# A minibinder for a PemK/MazF family toxin

The starting design is an 84-residue helical minibinder that rests its first and third helices against its target, a type II toxin-antitoxin system PemK/MazF family toxin from Streptomyces zagrosensis. All structures here, and all verdicts on whether binding rises, falls or holds, are computed rather than measured.

Target sequence: MTSRHIRVALLVWKPLNPDAPGDVTCGMPQVLLTRSDTTPWQVPSVVLRPGELVICATERAAYALGLDLTPQHRVLATSLRHPESMTLVVDGGWVSGTDARVAAGELGPCRCHPGSHRRRWAAWSELDDVMIRALRAAVIIQPLKETRR

Starting design: MRELMERLDGLMDDLVARFNANPETEKFKEFAARFVAAVKEMLPEETDPEKRSLLEWQLDFLRAVYELYLGSEAEMAWLERQIN

Modelled complex:
């Protein structure tokens, strides 16, 4: 039985104020969602390959979006309740300006499929509970290593 | 089984939240060991292949999380000794 998967979700967020990305007094950041022809809007994710490092999986997910991210060694939230897929939410970091436009697909299609994923920035009110928990963690949590905020 | 899955979910949440707030390696390993112990309380007595597979999958998830934070050869060997 090898059909169960660990899914690595990459939380990419766009703060309201890039000069103070953790300052949520005026509202929570937006979050990048993707959608294919066969999936609903969801946080970008990949299935962890056998023997693959989680950091490598996050880099795969970022590459598909056209992002040059420095993925962080930081789990924001987990979900162990799904019957076929457990989820590990990793901090993809925050973006603004041109990088935010690239992430939303404004400057090119997704690299991961012959067809493009659709991409958009979404309000936090569109997220499920695990992703809301992850977003809250992302805005307040101290880095484990030398990372960008 | 439901109660165990809720306990494992809670332990994983605590592990992640605690290490992110205060990255102390020994406390991280303590929480990982508690997760392993919780699974091992059930695994020897569980005879349903599907439930055993679910428990093994929980351990695979822990390996993934642990590897992200403490992915050296020595630290992974330590974790495998706890599991086995």
């Amino acid at each position: 039985m090898t059909s169960r998967h660990i899914r690595v979700a990459l939380l990419v967020w766009k703060p309201l104020n890039p000069d103070a990305p953790g300052d949520v007094t005026c509202g929570m950041p937006q979050v990048l969602l993707t959608r294919s022809d066969t999936t609903p809007w969801q946080v970008p994710s990949v299935v962890l390959r056998p023997g693959e490092l989680v950091i490598c999986a996050t880099e795969r997910a970022a590459y598909a979006l056209g992002l040059d991210l420095t993925p962080q060694h930081r789990v924001l939230a987990t979900s162990l309740r799904h019957p076929e897929s457990m989820t590990l939410v990793v901090d993809g970091g925050w973006v603004s300006g041109t990088d935010a436009r690239v992430a939303a697909g404004e400057l090119g299609p997704c690299r991961c499929h012959p067809g493009s994923h659709r991409r958009r920035w979404a309000a936090w009110s569109e997220l499920d509970d695990v992703m809301i928990r992850a977003l809250r963690a992302a805005v307040i949590i101290q880095p484990l290593k030398e990372t960008r905020r | 089984m439901r109660e165990l899955m809720e306990r494992l979910d809670g332990l994983m949440d605590d592990l992640v939240a605690r290490f992110n707030a205060n990255p102390e390696t020994e406390k991280f390993k303590e929480f990982a060991a508690r997760f392993v112990a919780a699974v091992k309380e059930m695994l020897p007595e569980e005879t349903d292949p599907e439930k055993r597979s679910l428990l093994e999958w929980q351990l695979d998830f822990l390996r993934a999380v642990y590897e992200l934070y403490l992915g050296s050869e020595a630290e992974m060997a330590w974790l495998e000794r706890q599991i086995n």

Binder helix 1 follows the target from V75 to R81, and binder D13 forms a salt bridge with target R133. Helix 3 meets target R4 at one end, lays its own W57 and F61 on the strands around target M86, and reaches target L53, V54 and H73 to V75 at the other end. Every mutation is in the binder. Each variant is made from and compared with the current lead, which is initially the starting design.

1. What are N20M and E50Q together likely to do to binding? Result: Likely diminish it. In the current lead, binder N20 hydrogen-bonds to the backbone of target V75, and binder E50 forms a salt bridge with target R4. Methionine lacks the amide and glutamine the charge, so either could be responsible. The variant has no reliable pose and is set aside.

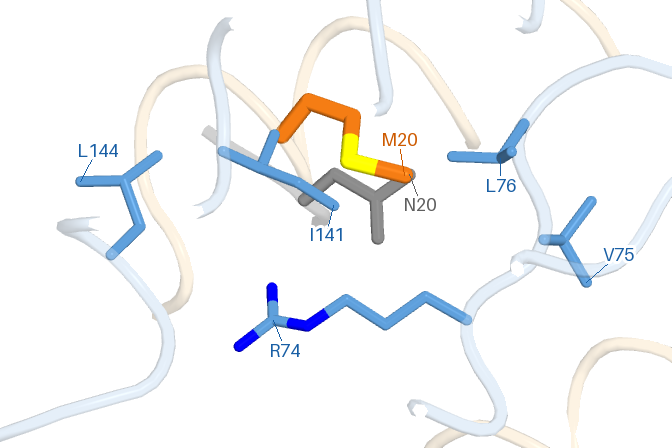
N20M near target V75 and I141, with the old side chain in gray, the new one in orange and target residues in blue. Only one of the repeated predictions is pictured each time, with dashes for its possible hydrogen bonds; the text counts only contacts that most of the models share.

2. Does F61Y leave the predicted affinity intact? Result: No, it drops. Binder F61 sits in a largely nonpolar patch that includes target I6, L80, M86 and L88. The variant cannot be placed with confidence, but the added hydroxyl plausibly brings unwelcome polarity or bulk.

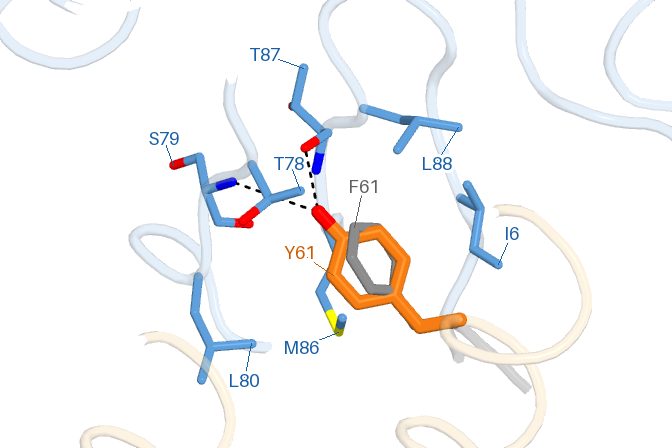
F61Y among target I6, T78, L80, M86 and L88.

3. Is predicted binding preserved, improved or reduced following E67L? Result: Reduced. Binder E67, on helix 3, lies against target L53. Leucine might seem a natural partner for another leucine, yet no dependable pose emerges, and the original contact does not explain why.

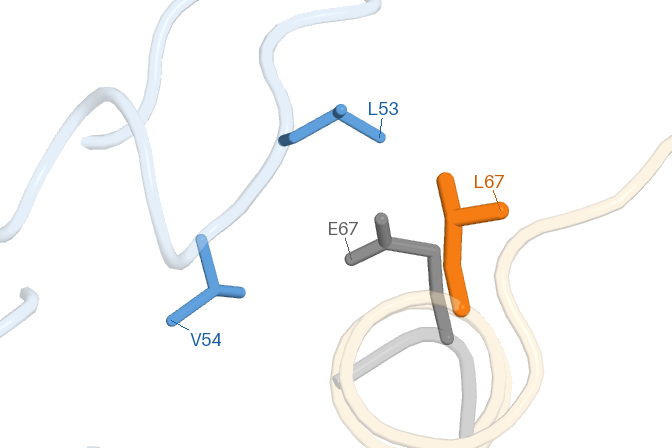
E67L beside target L53 and V54.

4. After the A64G mutation, is binding expected to go down? Result: Yes, sharply. Binder A64 only grazes target I6, L48 and V54, but the variant's placement becomes uncertain. Glycine may destabilize helix 3, or the missing methyl group may leave a gap.

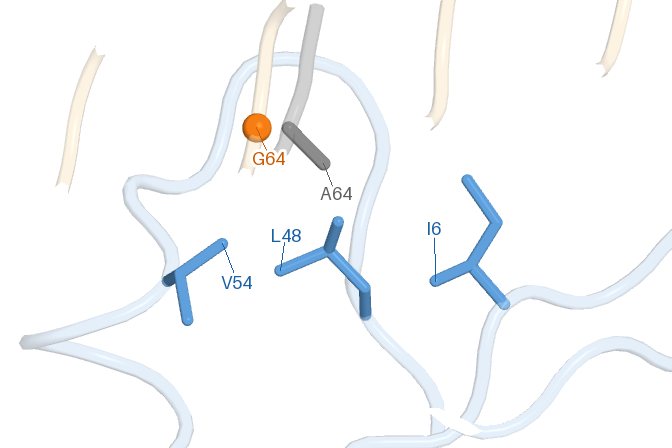
A64G near target I6, L48 and V54.

5. Does Y69R leave modelled binding intact? Result: No, it impairs it. Binder Y69, on helix 3, rests on target R74 and V75 and hydrogen-bonds to the latter's backbone. Arginine would bring a positive charge close to target R74. Repulsion is a reasonable inference, though there is no trustworthy pose to check it against.

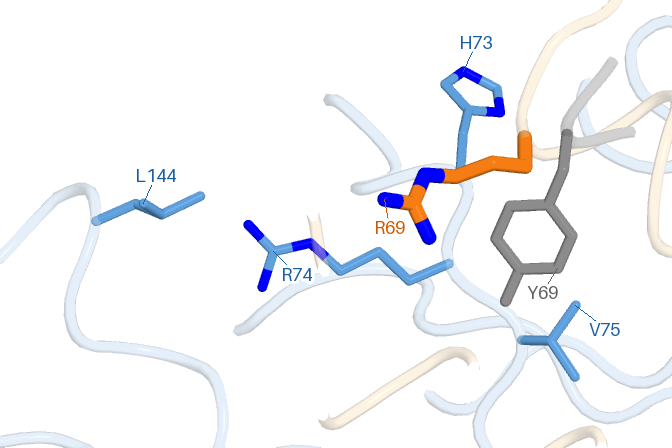
Y69R alongside target H73, R74 and V75.

6. What is P44R likely to do to binding? Result: Likely enhance it greatly. Neither residue at this helix 2 position makes steady contact with the target. Elsewhere, binder M5 gains packing on target L80, R81 and H82, while binder M12 and F61 leave target L80 and binder L54 leaves target R4. Proline disrupts helices, so replacing it may let the binder seat differently. This variant becomes the current lead.

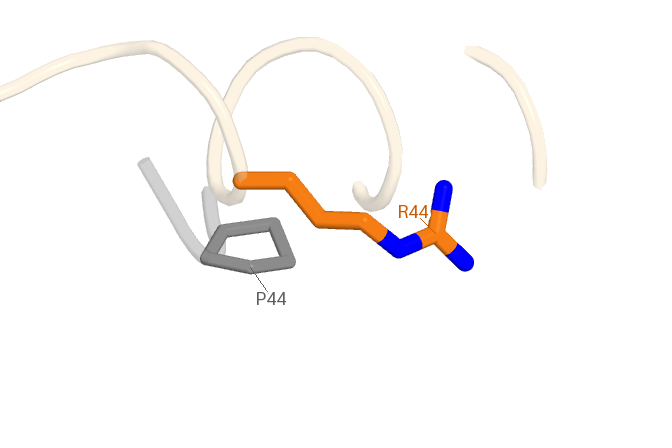
P44R, with the old binder laid onto the new pose and no target residue close enough to draw.

7. Does S53D leave the computed affinity intact? Result: Yes, it is about the same. Binder S53, on helix 3, hydrogen-bonds to target R4, and aspartate makes a salt bridge instead. The cost of pulling water away from the charges may offset their attraction. The current lead keeps its serine.

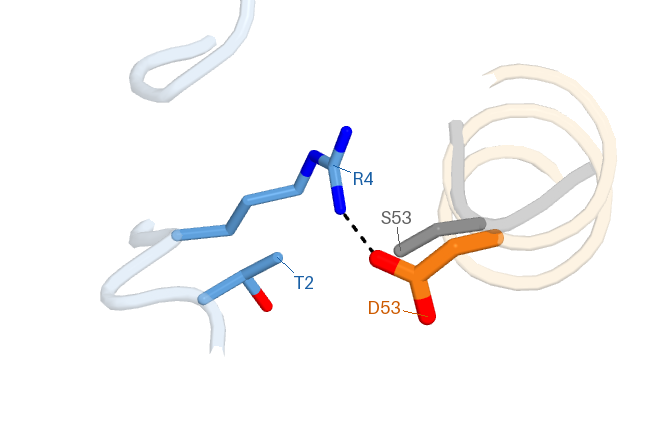
S53D near target T2 and R4.

8. Is predicted binding preserved, improved or reduced following S53W? Result: Reduced. Tryptophan packs against target R4 and E84 but gives up serine's hydrogen bond. Binder L8, N20 and Q58 also lose contacts with target L80, R74 and M86, respectively, suggesting that the large ring shifts the binder.

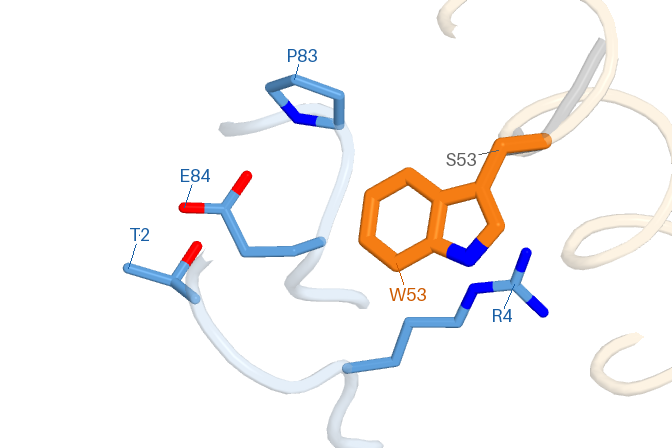
S53W with target R4, P83 and E84.

9. After the L8R and L68F mutations, does predicted binding go down? Result: Yes, by a large margin. In the current lead, binder L8 touches target L80, and binder L68 nestles against target V54, I55 and H73. The variant has no convincing pose. A charge at the first site or a bulkier ring at the second could spoil the fit, but their effects cannot be separated.

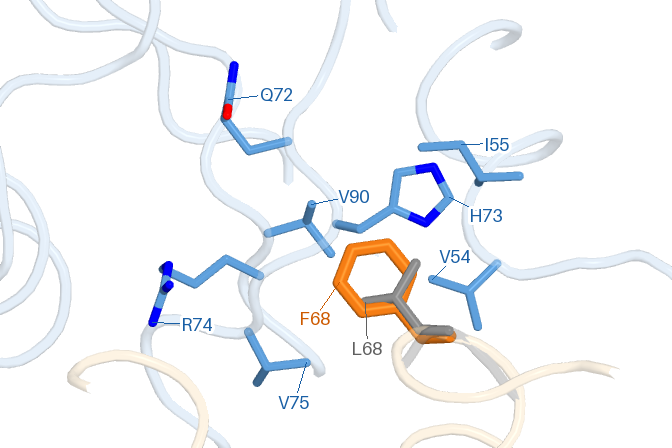
L68F near target V54, I55 and H73, with the variant laid onto the earlier design's pose.

10. Does M5I leave computed binding intact? Result: No, it severely impairs it. Binder M5, on helix 1, spans the target loop from L80 to P83, whereas isoleucine reaches only L80. Binder L8, N20 and Q58 lose contacts too, although binder E67 gains a hydrogen bond to the backbone of target V54. Methionine's long, flexible chain probably follows this loop better than a shorter, branched one.

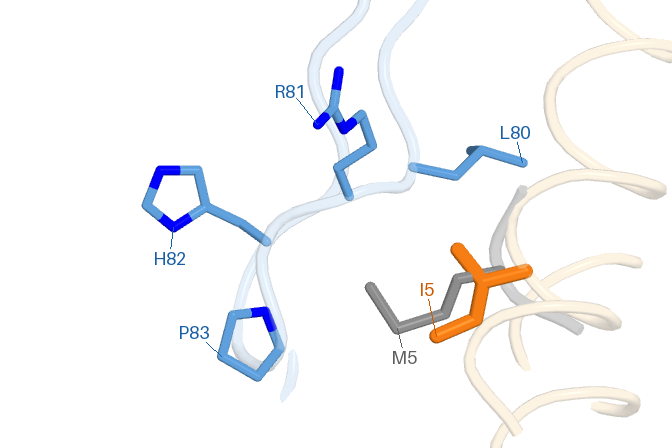
M5I beside target L80, R81, H82 and P83.

11. What are D9S and L59F together likely to do to binding? Result: Likely enhance it. Binder D9 packs against target L80 and hydrogen-bonds to its backbone, while serine only brushes target T78 and L80. Binder position 59 has no steady target contact before or after. Binder M12 gains packing on target L80 and M86, and binder V65 on target L88, as binder N20, Q58 and F61 lose contacts. The new nonpolar packing may explain the gain, but neither mutation can be credited alone. Both enter the current lead.

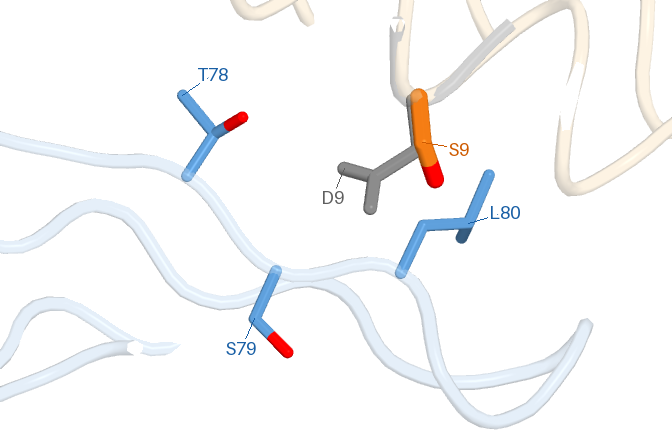
D9S near target T78, S79 and L80.

12. Does F61V leave the predicted affinity unchanged? Result: No, it actually increases. Binder F61 contacts target T78, M86 and L88, whereas valine contacts target I6 and M86. Binder N20 gains packing on target R74, while binder M12 leaves target L80 and M86 and binder W57 leaves target E84. A compact nonpolar side chain may let helix 3 settle more comfortably on the strands. F61V joins the current lead.

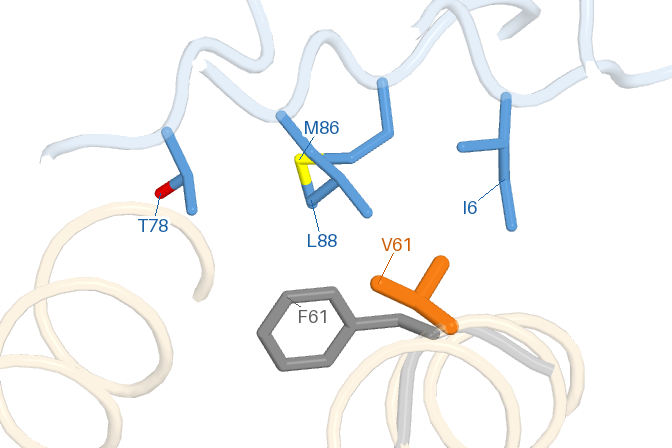
F61V among target I6, T78, M86 and L88.

13. Is modelled binding preserved, improved or reduced following S53E? Result: Preserved. Glutamate replaces the hydrogen bond to target R4 with a salt bridge, as aspartate does. Binder E50 already pairs with that arginine, so another acid may have little to add. The mutation is not carried forward.

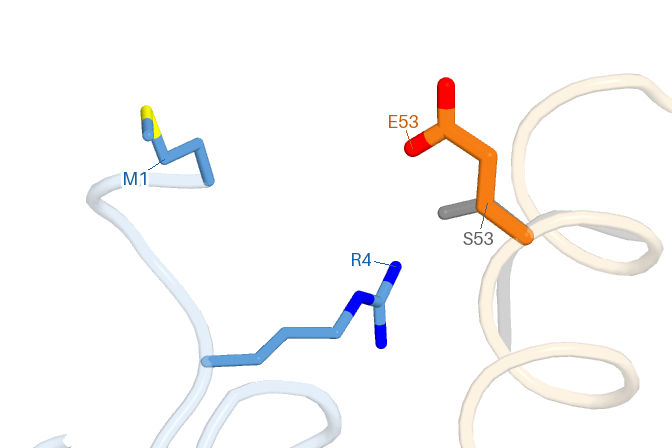
S53E near target M1 and R4.

14. After the L54Y mutation, is binding expected to go down? Result: Yes, it falls. Binder L54, on helix 3, lies against target R4 and P83, and tyrosine extends to target L80 as well. Binder S9 also gains contact with that leucine, but binder L8 loses it, and binder M5 loses target R81. The ring may crowd helix 1 where it meets the loop.

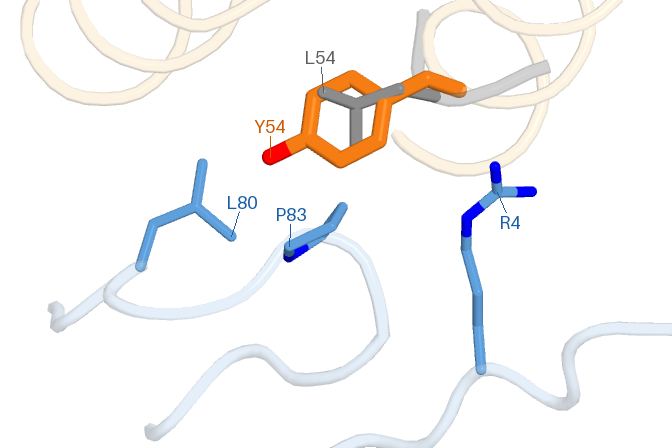
L54Y with target R4, L80 and P83.

15. Does Y69E leave predicted binding intact? Result: Yes, essentially untouched. Glutamate keeps the packing on target R74 and the hydrogen bond to the backbone of target V75, and adds a salt bridge to that arginine. Binder V16, F19 and N20 gain contacts nearby, while binder L8 loses target L80. The ring appears dispensable when its replacement suits the neighboring positive charge. The current lead retains Y69.

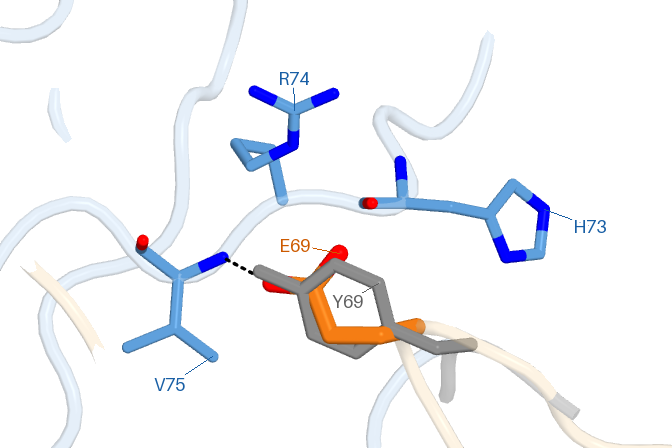
Y69E alongside target H73, R74 and V75.

16. What is W57D likely to do to binding? Result: Likely diminish it. Binder W57 covers target R4, H5, S85 and M86. Aspartate forms a salt bridge with target R4 and still touches target M86, but binder M5 lets go of target R81, H82 and P83. The charge pair, along with new packing by binder D13 and V65, apparently cannot make up for the broad ring.

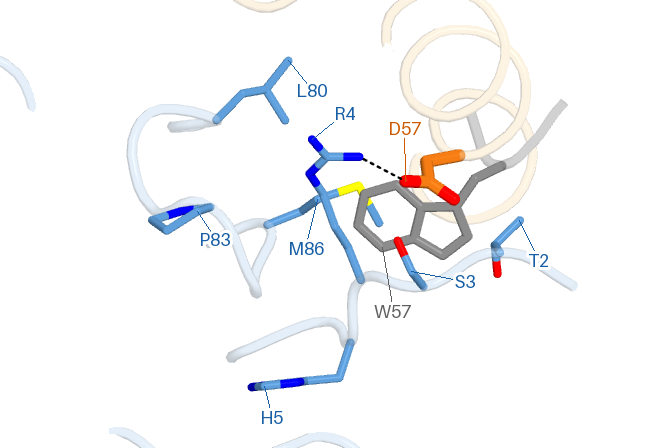
W57D near target R4, H5, P83 and M86.

17. Does W57Q leave the computed affinity intact? Result: No, it drops steeply. Glutamine touches target R4 and hydrogen-bonds to the backbone of target H5, but gives up target S85 and M86. Binder N20 also loses its packing on target R74. Glutamine may fare worse than aspartate because it offers neither the salt bridge nor the methionine contact.

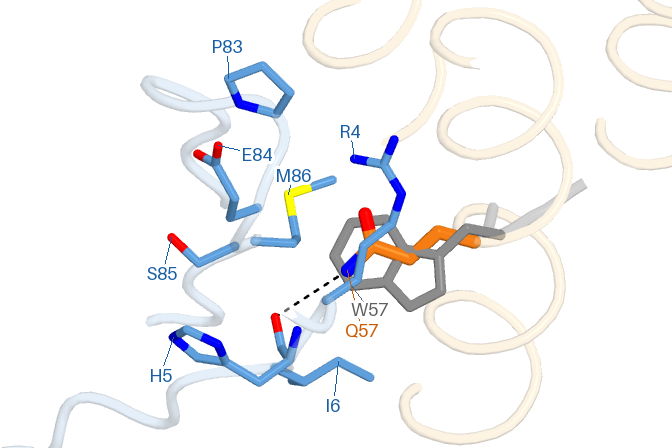
W57Q with target R4, H5, S85 and M86.

18. Is predicted binding preserved, improved or reduced following D13E with L54W? Result: Reduced. Binder E13 keeps aspartate's bonds to target T78 and R133 and adds packing on target A77 and T78. Binder W54 adds contact with target L80 and a hydrogen bond to the backbone of target P83. However, binder M5 loses target R81 and binder L8 loses target L80. Those losses echo L54Y and suggest crowding, though D13E may also contribute.

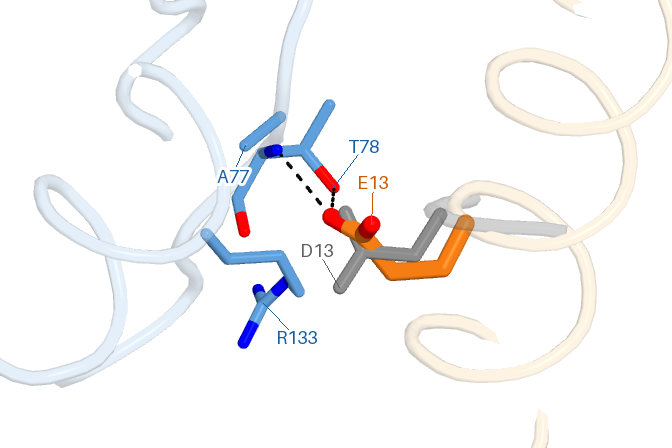
D13E beside target A77, T78 and R133.

19. After the M12Y mutation, does modelled binding go down? Result: Yes, it declines. Tyrosine keeps methionine's contact with target T78 and adds target M86, and binder V16 gains target L76. But binder D13 loses its hydrogen bonds to target T78, and binder N20 its packing on target R74. The rigid ring may nudge helix 1 away from the geometry those hydrogen bonds need.

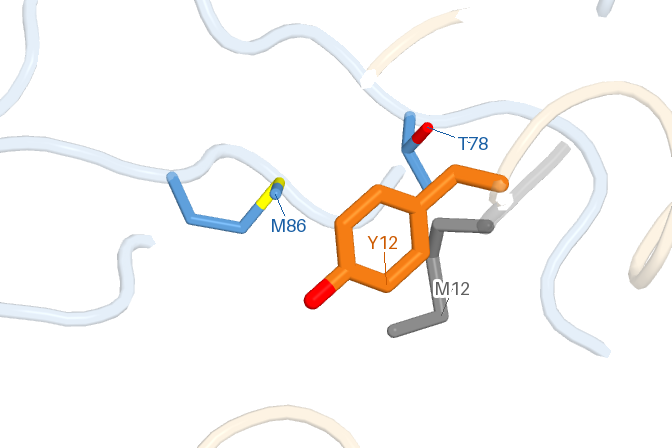
M12Y near target T78 and M86.

The best design overall is variant 12, which carries D9S, P44R, L59F and F61V. It is predicted to bind far better than the starting design, and its interface is modelled with confidence.

Final design: MRELMERLSGLMDDLVARFNANPETEKFKEFAARFVAAVKEMLREETDPEKRSLLEWQFDVLRAVYELYLGSEAEMAWLERQIN

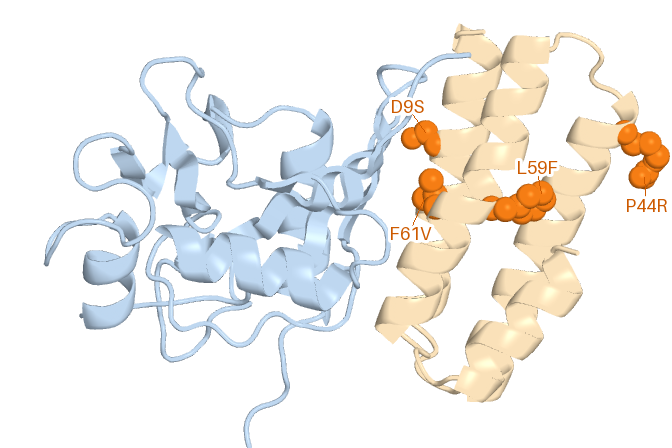
The whole final complex, with the target in pale blue, the binder in pale orange and the side chains that differ from the start as orange spheres.

What does this target want from a binder? On helix 1, the predictions favor a flexible M5 along the target's L80 to P83 loop, supported by L8, and methionine over tyrosine at position 12. Binder D13 supplies polar contacts to target T78 and R133, and binder N20 to the backbone of target V75.

On helix 3, they favor the broad ring of W57 across target R4, H5, S85 and M86, a compact nonpolar V61 against target I6 and M86, and keeping binder L54, A64 and E67. Binder E50 pairs with target R4 and binder L68 fits against target V54 and I55, though neither is tested alone. Binder position 53 accepts serine or an acid, and position 69 tyrosine or glutamate, each facing a target arginine. Away from the interface, arginine is strongly favored over proline at binder position 44. Binder S9 and F59 are supported only as a pair.

The predictions argue against large rings at binder positions 53 and 54, isoleucine at 5, smaller polar residues at 57, tyrosine at 61, glycine at 64, leucine at 67 and arginine at 69. Extra contacts from a larger side chain often come with losses elsewhere, so each mutation is best judged across the whole interface.